Q: The target is a YlxR family protein from Actinomycetota: MDRRREPQRSCVGCGRASGRSALLRIALGPGGVVLADPSGRLPGRGAYVHRTSVCVEQAIRRGSIARSLRSGVGPEEARKLREVVERMQGNG

The starting minibinder is: NPLTDEDDEYLERAIKLLSEYVKKGKYKEAEKVIKEAVKKFGIKPEDIELAYNFYENQDSESLEKLAKNGDDGHQIYLIMHAHVVKKALQ

A: All structures and binding outcomes discussed here are computed predictions, not measurements.

Q: The first candidate is A to F at position 67, in the binder's fourth helix. What happens?

A: The starting design has no reliable placement on the target, so the alanine's contacts are unknown. Predicted affinity rises sharply, making this the running best. The phenylalanine rests against target S39 and R41, probably providing a broad surface that a methyl group cannot.

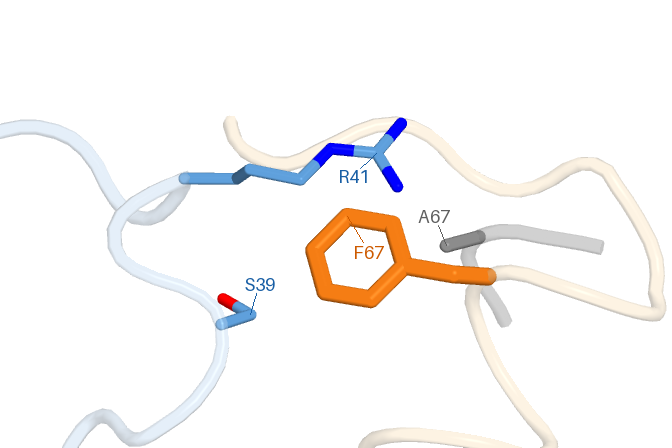
A to F at position 67, with the old side chain gray, the new one orange, and target S39 and R41 blue. Throughout, dashed lines are the polar contacts of just the one model drawn; a bond that most other predictions lack is treated as absent in the text.

Q: What about F to Y at position 67, changing the ring that meets target S39 and R41?

A: That is expected to reduce affinity. Tyrosine keeps only target R41, while binder Y55 loses target L35 and binder L63 loses target P38. Accommodating the hydroxyl may shift the interface.

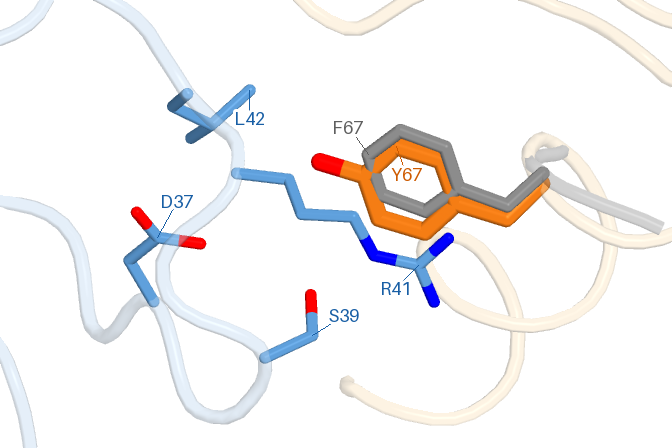
F to Y at position 67, beside target D37, S39, R41 and L42.

Q: And R to K at position 13, in the first helix?

A: The arginine has no consistent target contact. Predicted affinity is essentially unchanged, so the substitution is not kept. Lysine preserves the positive charge and likewise finds no partner.

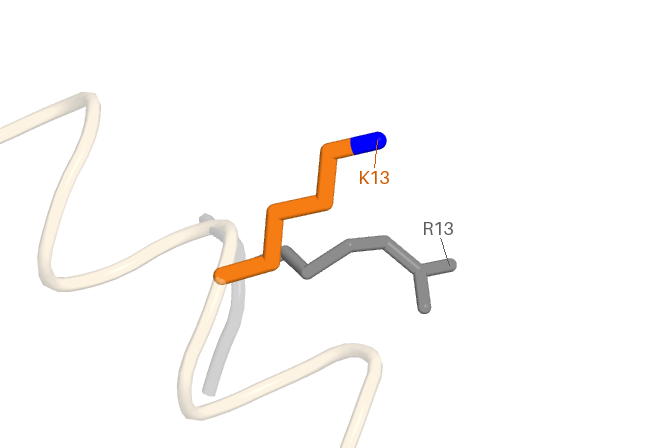
R to K at position 13, with no target residue nearby.

Q: How does F to M at position 54, in the third helix, fare?

A: This phenylalanine lies against target L35 and L42. The substitution is predicted to destabilize the complex greatly, leaving no dependable binding arrangement. Methionine is also hydrophobic, but its flexible chain probably covers the two leucines less well than a ring.

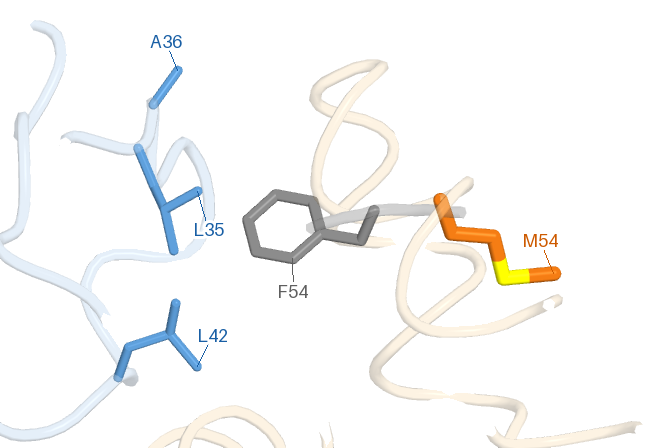
F to M at position 54, with target L35, A36 and L42.

Q: What does Y to S at position 55, next door, do?

A: The tyrosine hydrogen-bonds to the backbone of target P30 and nestles against target P30, V33 and L35. Predicted affinity falls steeply, and the binder's placement becomes uncertain. Serine retains a hydroxyl but presumably lacks the reach and nonpolar surface this patch needs.

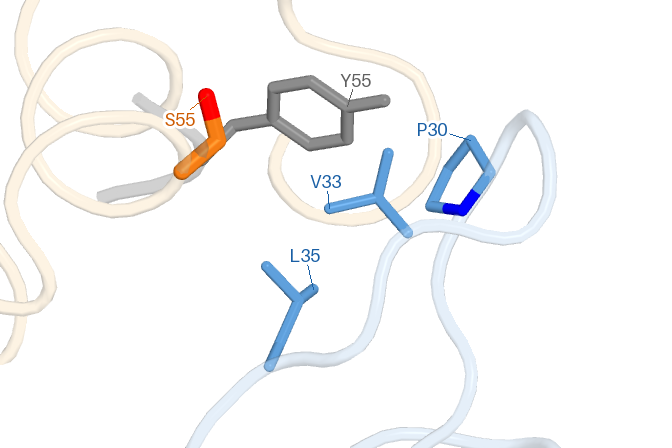
Y to S at position 55, near target P30, V33 and L35.

Q: What of H to Y at position 81, in the fifth helix?

A: The histidine touches target P30. Binding is about as likely as before, by the model, and histidine stays. Tyrosine makes the same contact, suggesting that either flat ring suits the proline.

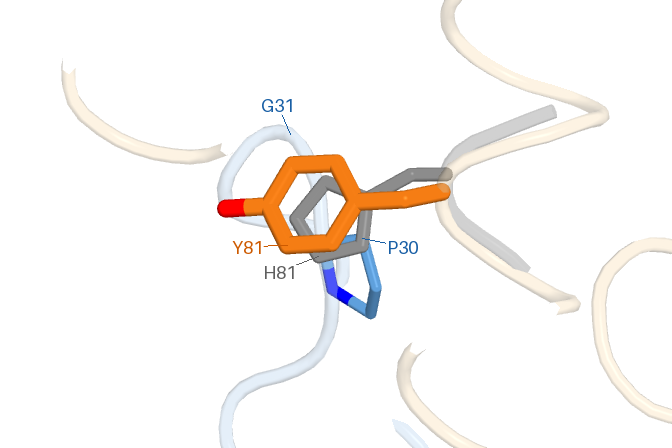
H to Y at position 81, alongside target P30 and G31.

Q: And V to N at position 84, a turn further along?

A: The binder's valine also leans on target P30. Replacing it is computed to be unfavorable. Asparagine only grazes target P30 and G31, binder L63 leaves target P38, and binder Y77 loses its hydrogen bond to the backbone of target L28. A polar amide seems a poorer partner for proline's nonpolar ring.

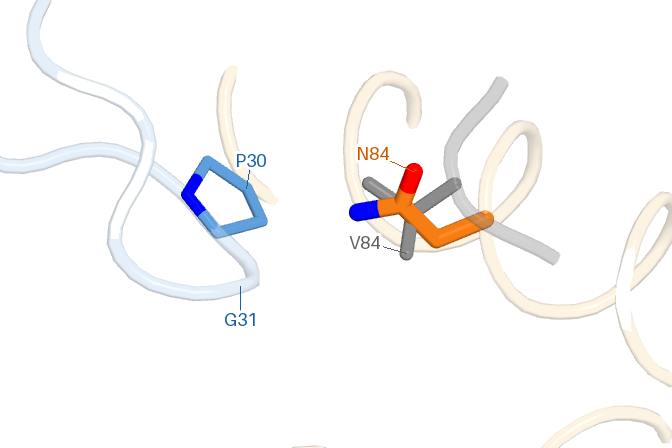
V to N at position 84, with target P30 and G31.

Q: What comes of Q to M at position 58, in a binder loop?

A: The glutamine hydrogen-bonds to the backbone of target V34 and A36 and contacts target L35 and K80. This candidate is far less likely to bind, by the model, and has no clear docking position. Methionine is similar in length but lacks the amide, so losing those hydrogen bonds is the likely cause.

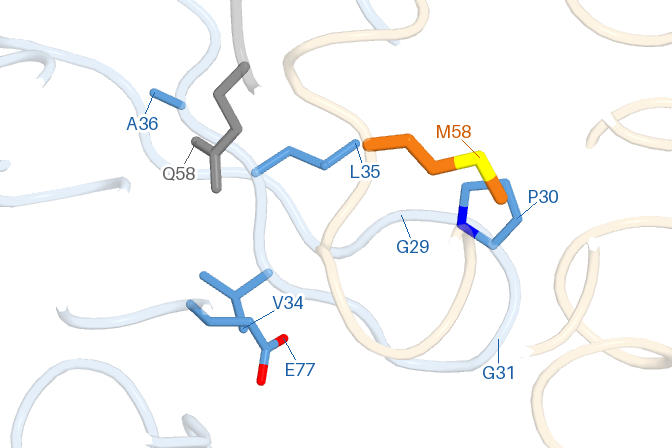
Q to M at position 58, with target residues including V34, L35 and A36.

Q: How about I to M at position 76, in the fifth helix?

A: The isoleucine sits against target L42. The substitution is expected to reduce affinity severely, and no contacts can be assigned with confidence. A stiff, branched side chain may fit the leucine more snugly than a flexible one.

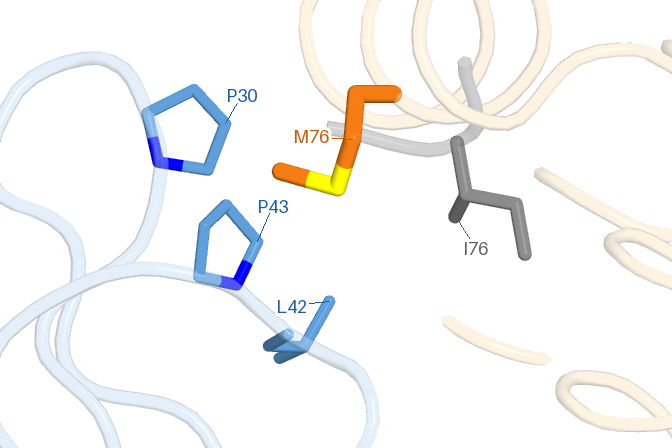
I to M at position 76, near target P30, L42 and P43.

Q: What follows from L to F at position 63, in the fourth helix?

A: The leucine contacts target P38. Predicted affinity falls. Phenylalanine reaches target P38, S39 and L42, while binder Q58 gains packing against target A36. Binder M80 now meets target L42, but binder I76 loses it. The rigid ring may crowd out a useful contact even as it adds others.

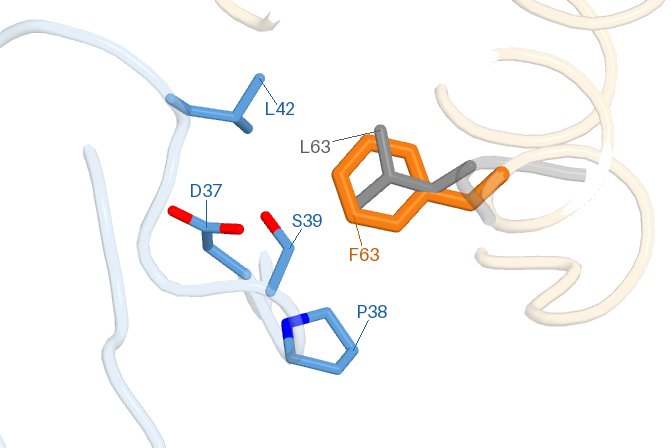
L to F at position 63, beside target D37, P38, S39 and L42.

Q: Returning to the ring against target S39 and R41, what about F to T at position 67?

A: It is computed to be strongly unfavorable. Threonine merely brushes target S39 and misses R41. Like alanine, it is probably too short to cover this loop.

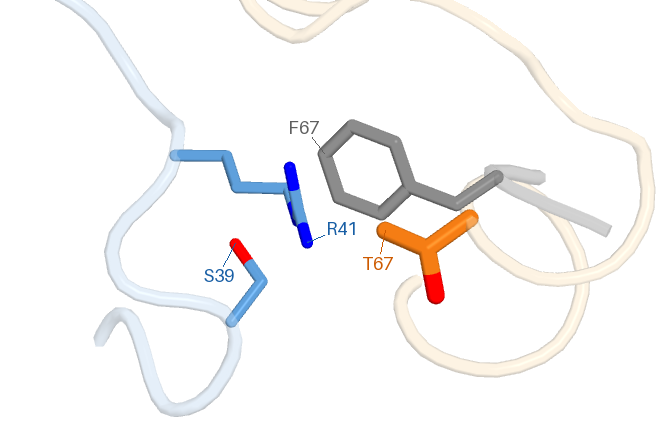
F to T at position 67, with target S39 and R41.

Q: And V to R at position 22, in the first helix?

A: The valine makes no lasting contact with the target. The substitution is predicted to destabilize the complex badly, leaving its arrangement unresolved. Interface contacts do not explain this, though a long, charged side chain might disturb the binder's own fold.

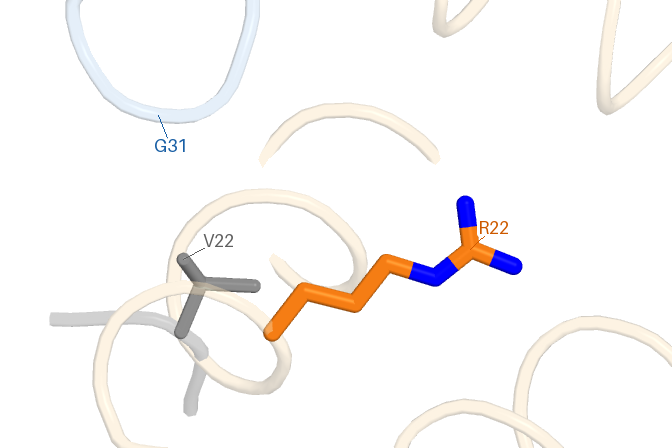
V to R at position 22, shown with target G31.

Q: What happens with V to K at position 84, where the binder's valine meets target P30?

A: Binding becomes less likely, by the model. Lysine finds no regular partner, binder L63 again loses target P38, and binder Y77 loses its hydrogen bond to target L28. Together with asparagine, this suggests a preference for a compact, nonpolar residue.

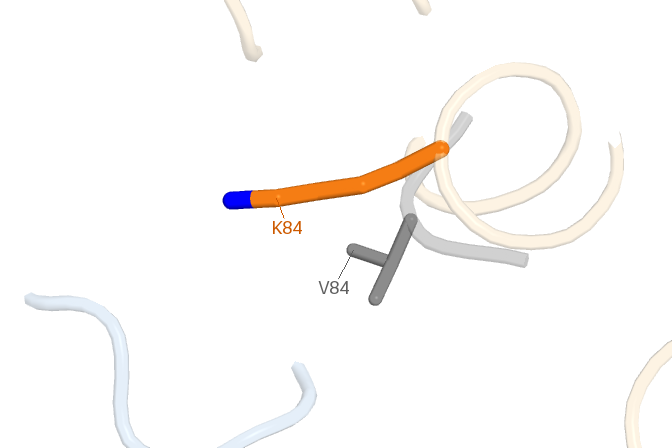
V to K at position 84, with no target residue close enough to draw.

Q: How does L to M at position 63 do, replacing the leucine on target P38?

A: It is computed to be roughly neutral, so leucine remains. Methionine touches target S39 and L42 instead. Binder F54 and Q58 gain packing against target P38 and A36 respectively, and the backbone of binder N57 hydrogen-bonds to target R87. Meanwhile, binder Y55 loses target V33 and its hydrogen bond to target P30, and binder Y77 leaves that proline. The gains and losses plausibly cancel.

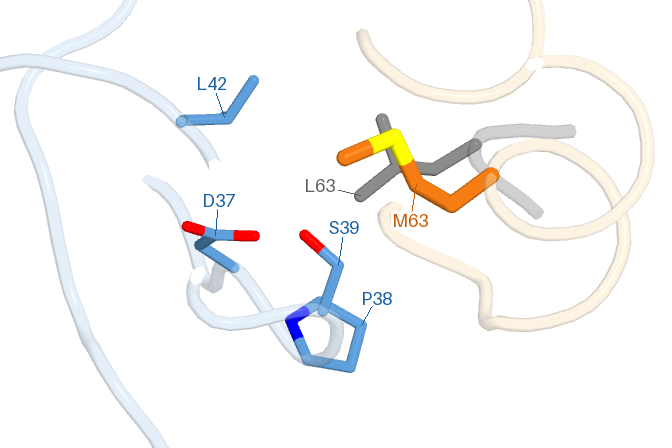
L to M at position 63, near target D37, P38, S39 and L42.

Q: What about combining F to L at position 67, H to E at position 74 and H to Y at position 81?

A: Binder F67 contacts target S39 and R41, while the two histidines touch target P43 and P30 respectively. The combination is expected to reduce affinity. Leucine retains only target R41, the other replacements keep their prolines, and binder M80 gains target L42. Since the substitution at 81 is neutral alone, suspicion falls on the other two, whose effects cannot be separated.

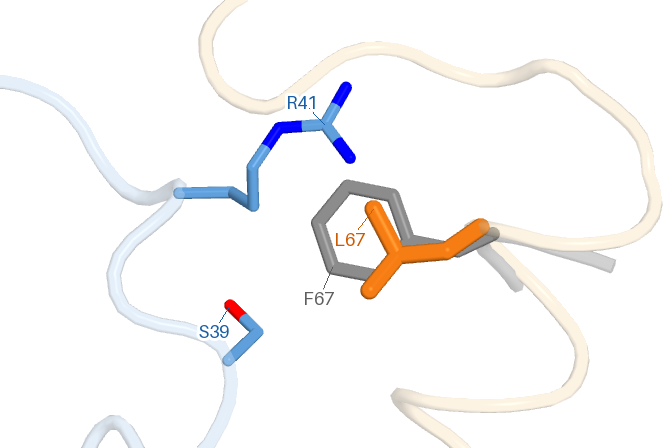
F to L at position 67, beside target S39 and R41.

Q: And Y to V at position 55, with F to W at position 67 and H to V at position 81?

A: Binder Y55 covers target P30, V33 and L35 and hydrogen-bonds to the proline's backbone. Binder F67 meets target S39 and R41, and binder H81 meets target P30. Predicted affinity falls a long way, with no trustworthy placement. The serine result makes losing the tyrosine a plausible contributor, but no substitution here is isolated.

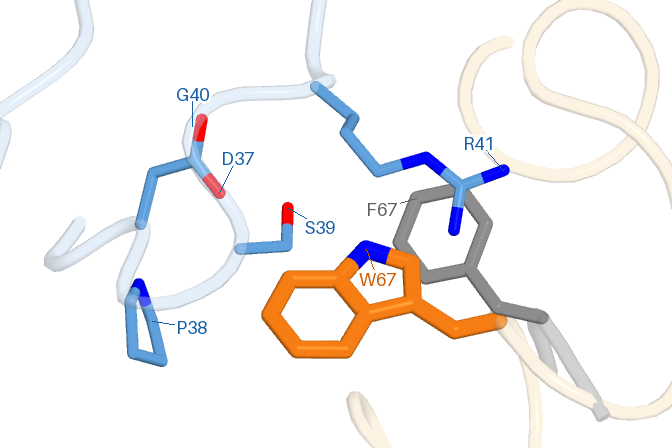
F to W at position 67, with target D37 through R41.

Q: What does S to L at position 60, in the fourth helix, do?

A: The serine only skims target P38. The substitution is predicted to stabilize the complex and joins F67 in the running best. Leucine presses against target P38 and the target's own V84, and binder Q58 adds packing against target A36. The larger, nonpolar side chain probably fills space that serine leaves open.

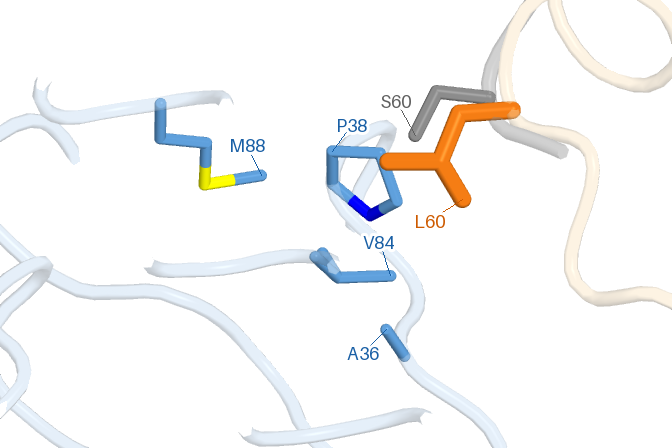
S to L at position 60, among target A36, P38, V84 and M88.

Q: On that background, what about D to Y at position 8, Y to K at position 52 and D to F at position 71?

A: These sit in the binder's first helix, third helix and a loop, and none consistently touches the target. Together they are expected to enhance affinity, and all three enter the running best. The new residues make no persistent contacts either, while binder L60 loses target V84 and binder V84 loses target P30. The contacts do not explain the gain, and no single substitution can be credited.

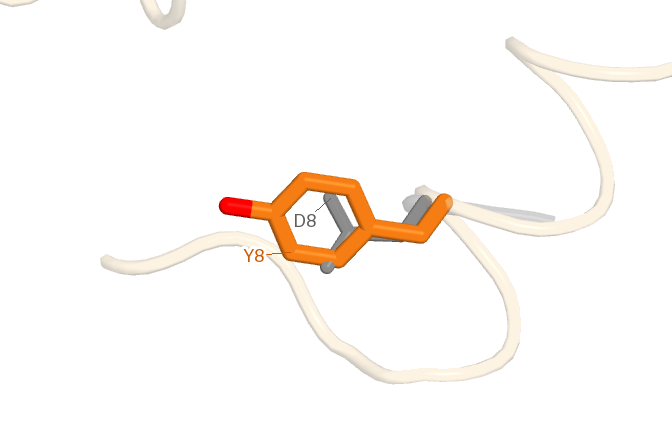
D to Y at position 8, with no target residue in range.

Q: Which candidate is best overall?

A: That last one, carrying Y8, K52, L60, F67 and F71. Its interface is confidently modelled, and its predicted affinity is far above that of the start.

Its sequence is: NPLTDEDYEYLERAIKLLSEYVKKGKYKEAEKVIKEAVKKFGIKPEDIELAKNFYENQDLESLEKLFKNGFDGHQIYLIMHAHVVKKALQ

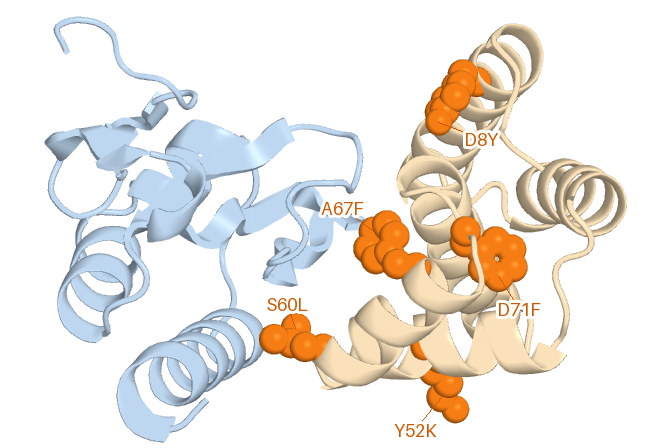
The whole final complex, with the target pale blue, the binder pale orange, and side chains that differ from the start as orange spheres.

Q: What does this target want from a binder?

A: The predictions favor hydrophobic coverage of the target from L28 to P43, secured by hydrogen bonds to its backbone. On the binder, that means phenylalanine at 54 against target L35 and L42, tyrosine at 55 over target P30, V33 and L35, and glutamine at 58 bonding to target A36. Branched isoleucine at 76 suits target L42, and phenylalanine at 67 is the best residue tried against target S39 and R41. Leucines at 60 and 63 cover target P38, with methionine tolerated at 63.

Binder H74, Y77, M80 and H81 cover the target's prolines at 30 and 43, with tyrosine also acceptable at 81. Binder Y77 hydrogen-bonds to the backbone of target L28, and the backbone of binder E56 to target K80, though neither position is varied.

The predictions argue against methionine at binder positions 54, 58 or 76, small residues at 55 or 67, tyrosine at 67, phenylalanine at 63, and polar or charged residues at 84. They also disfavor arginine at 22, even though the valine there has no regular contact with the target.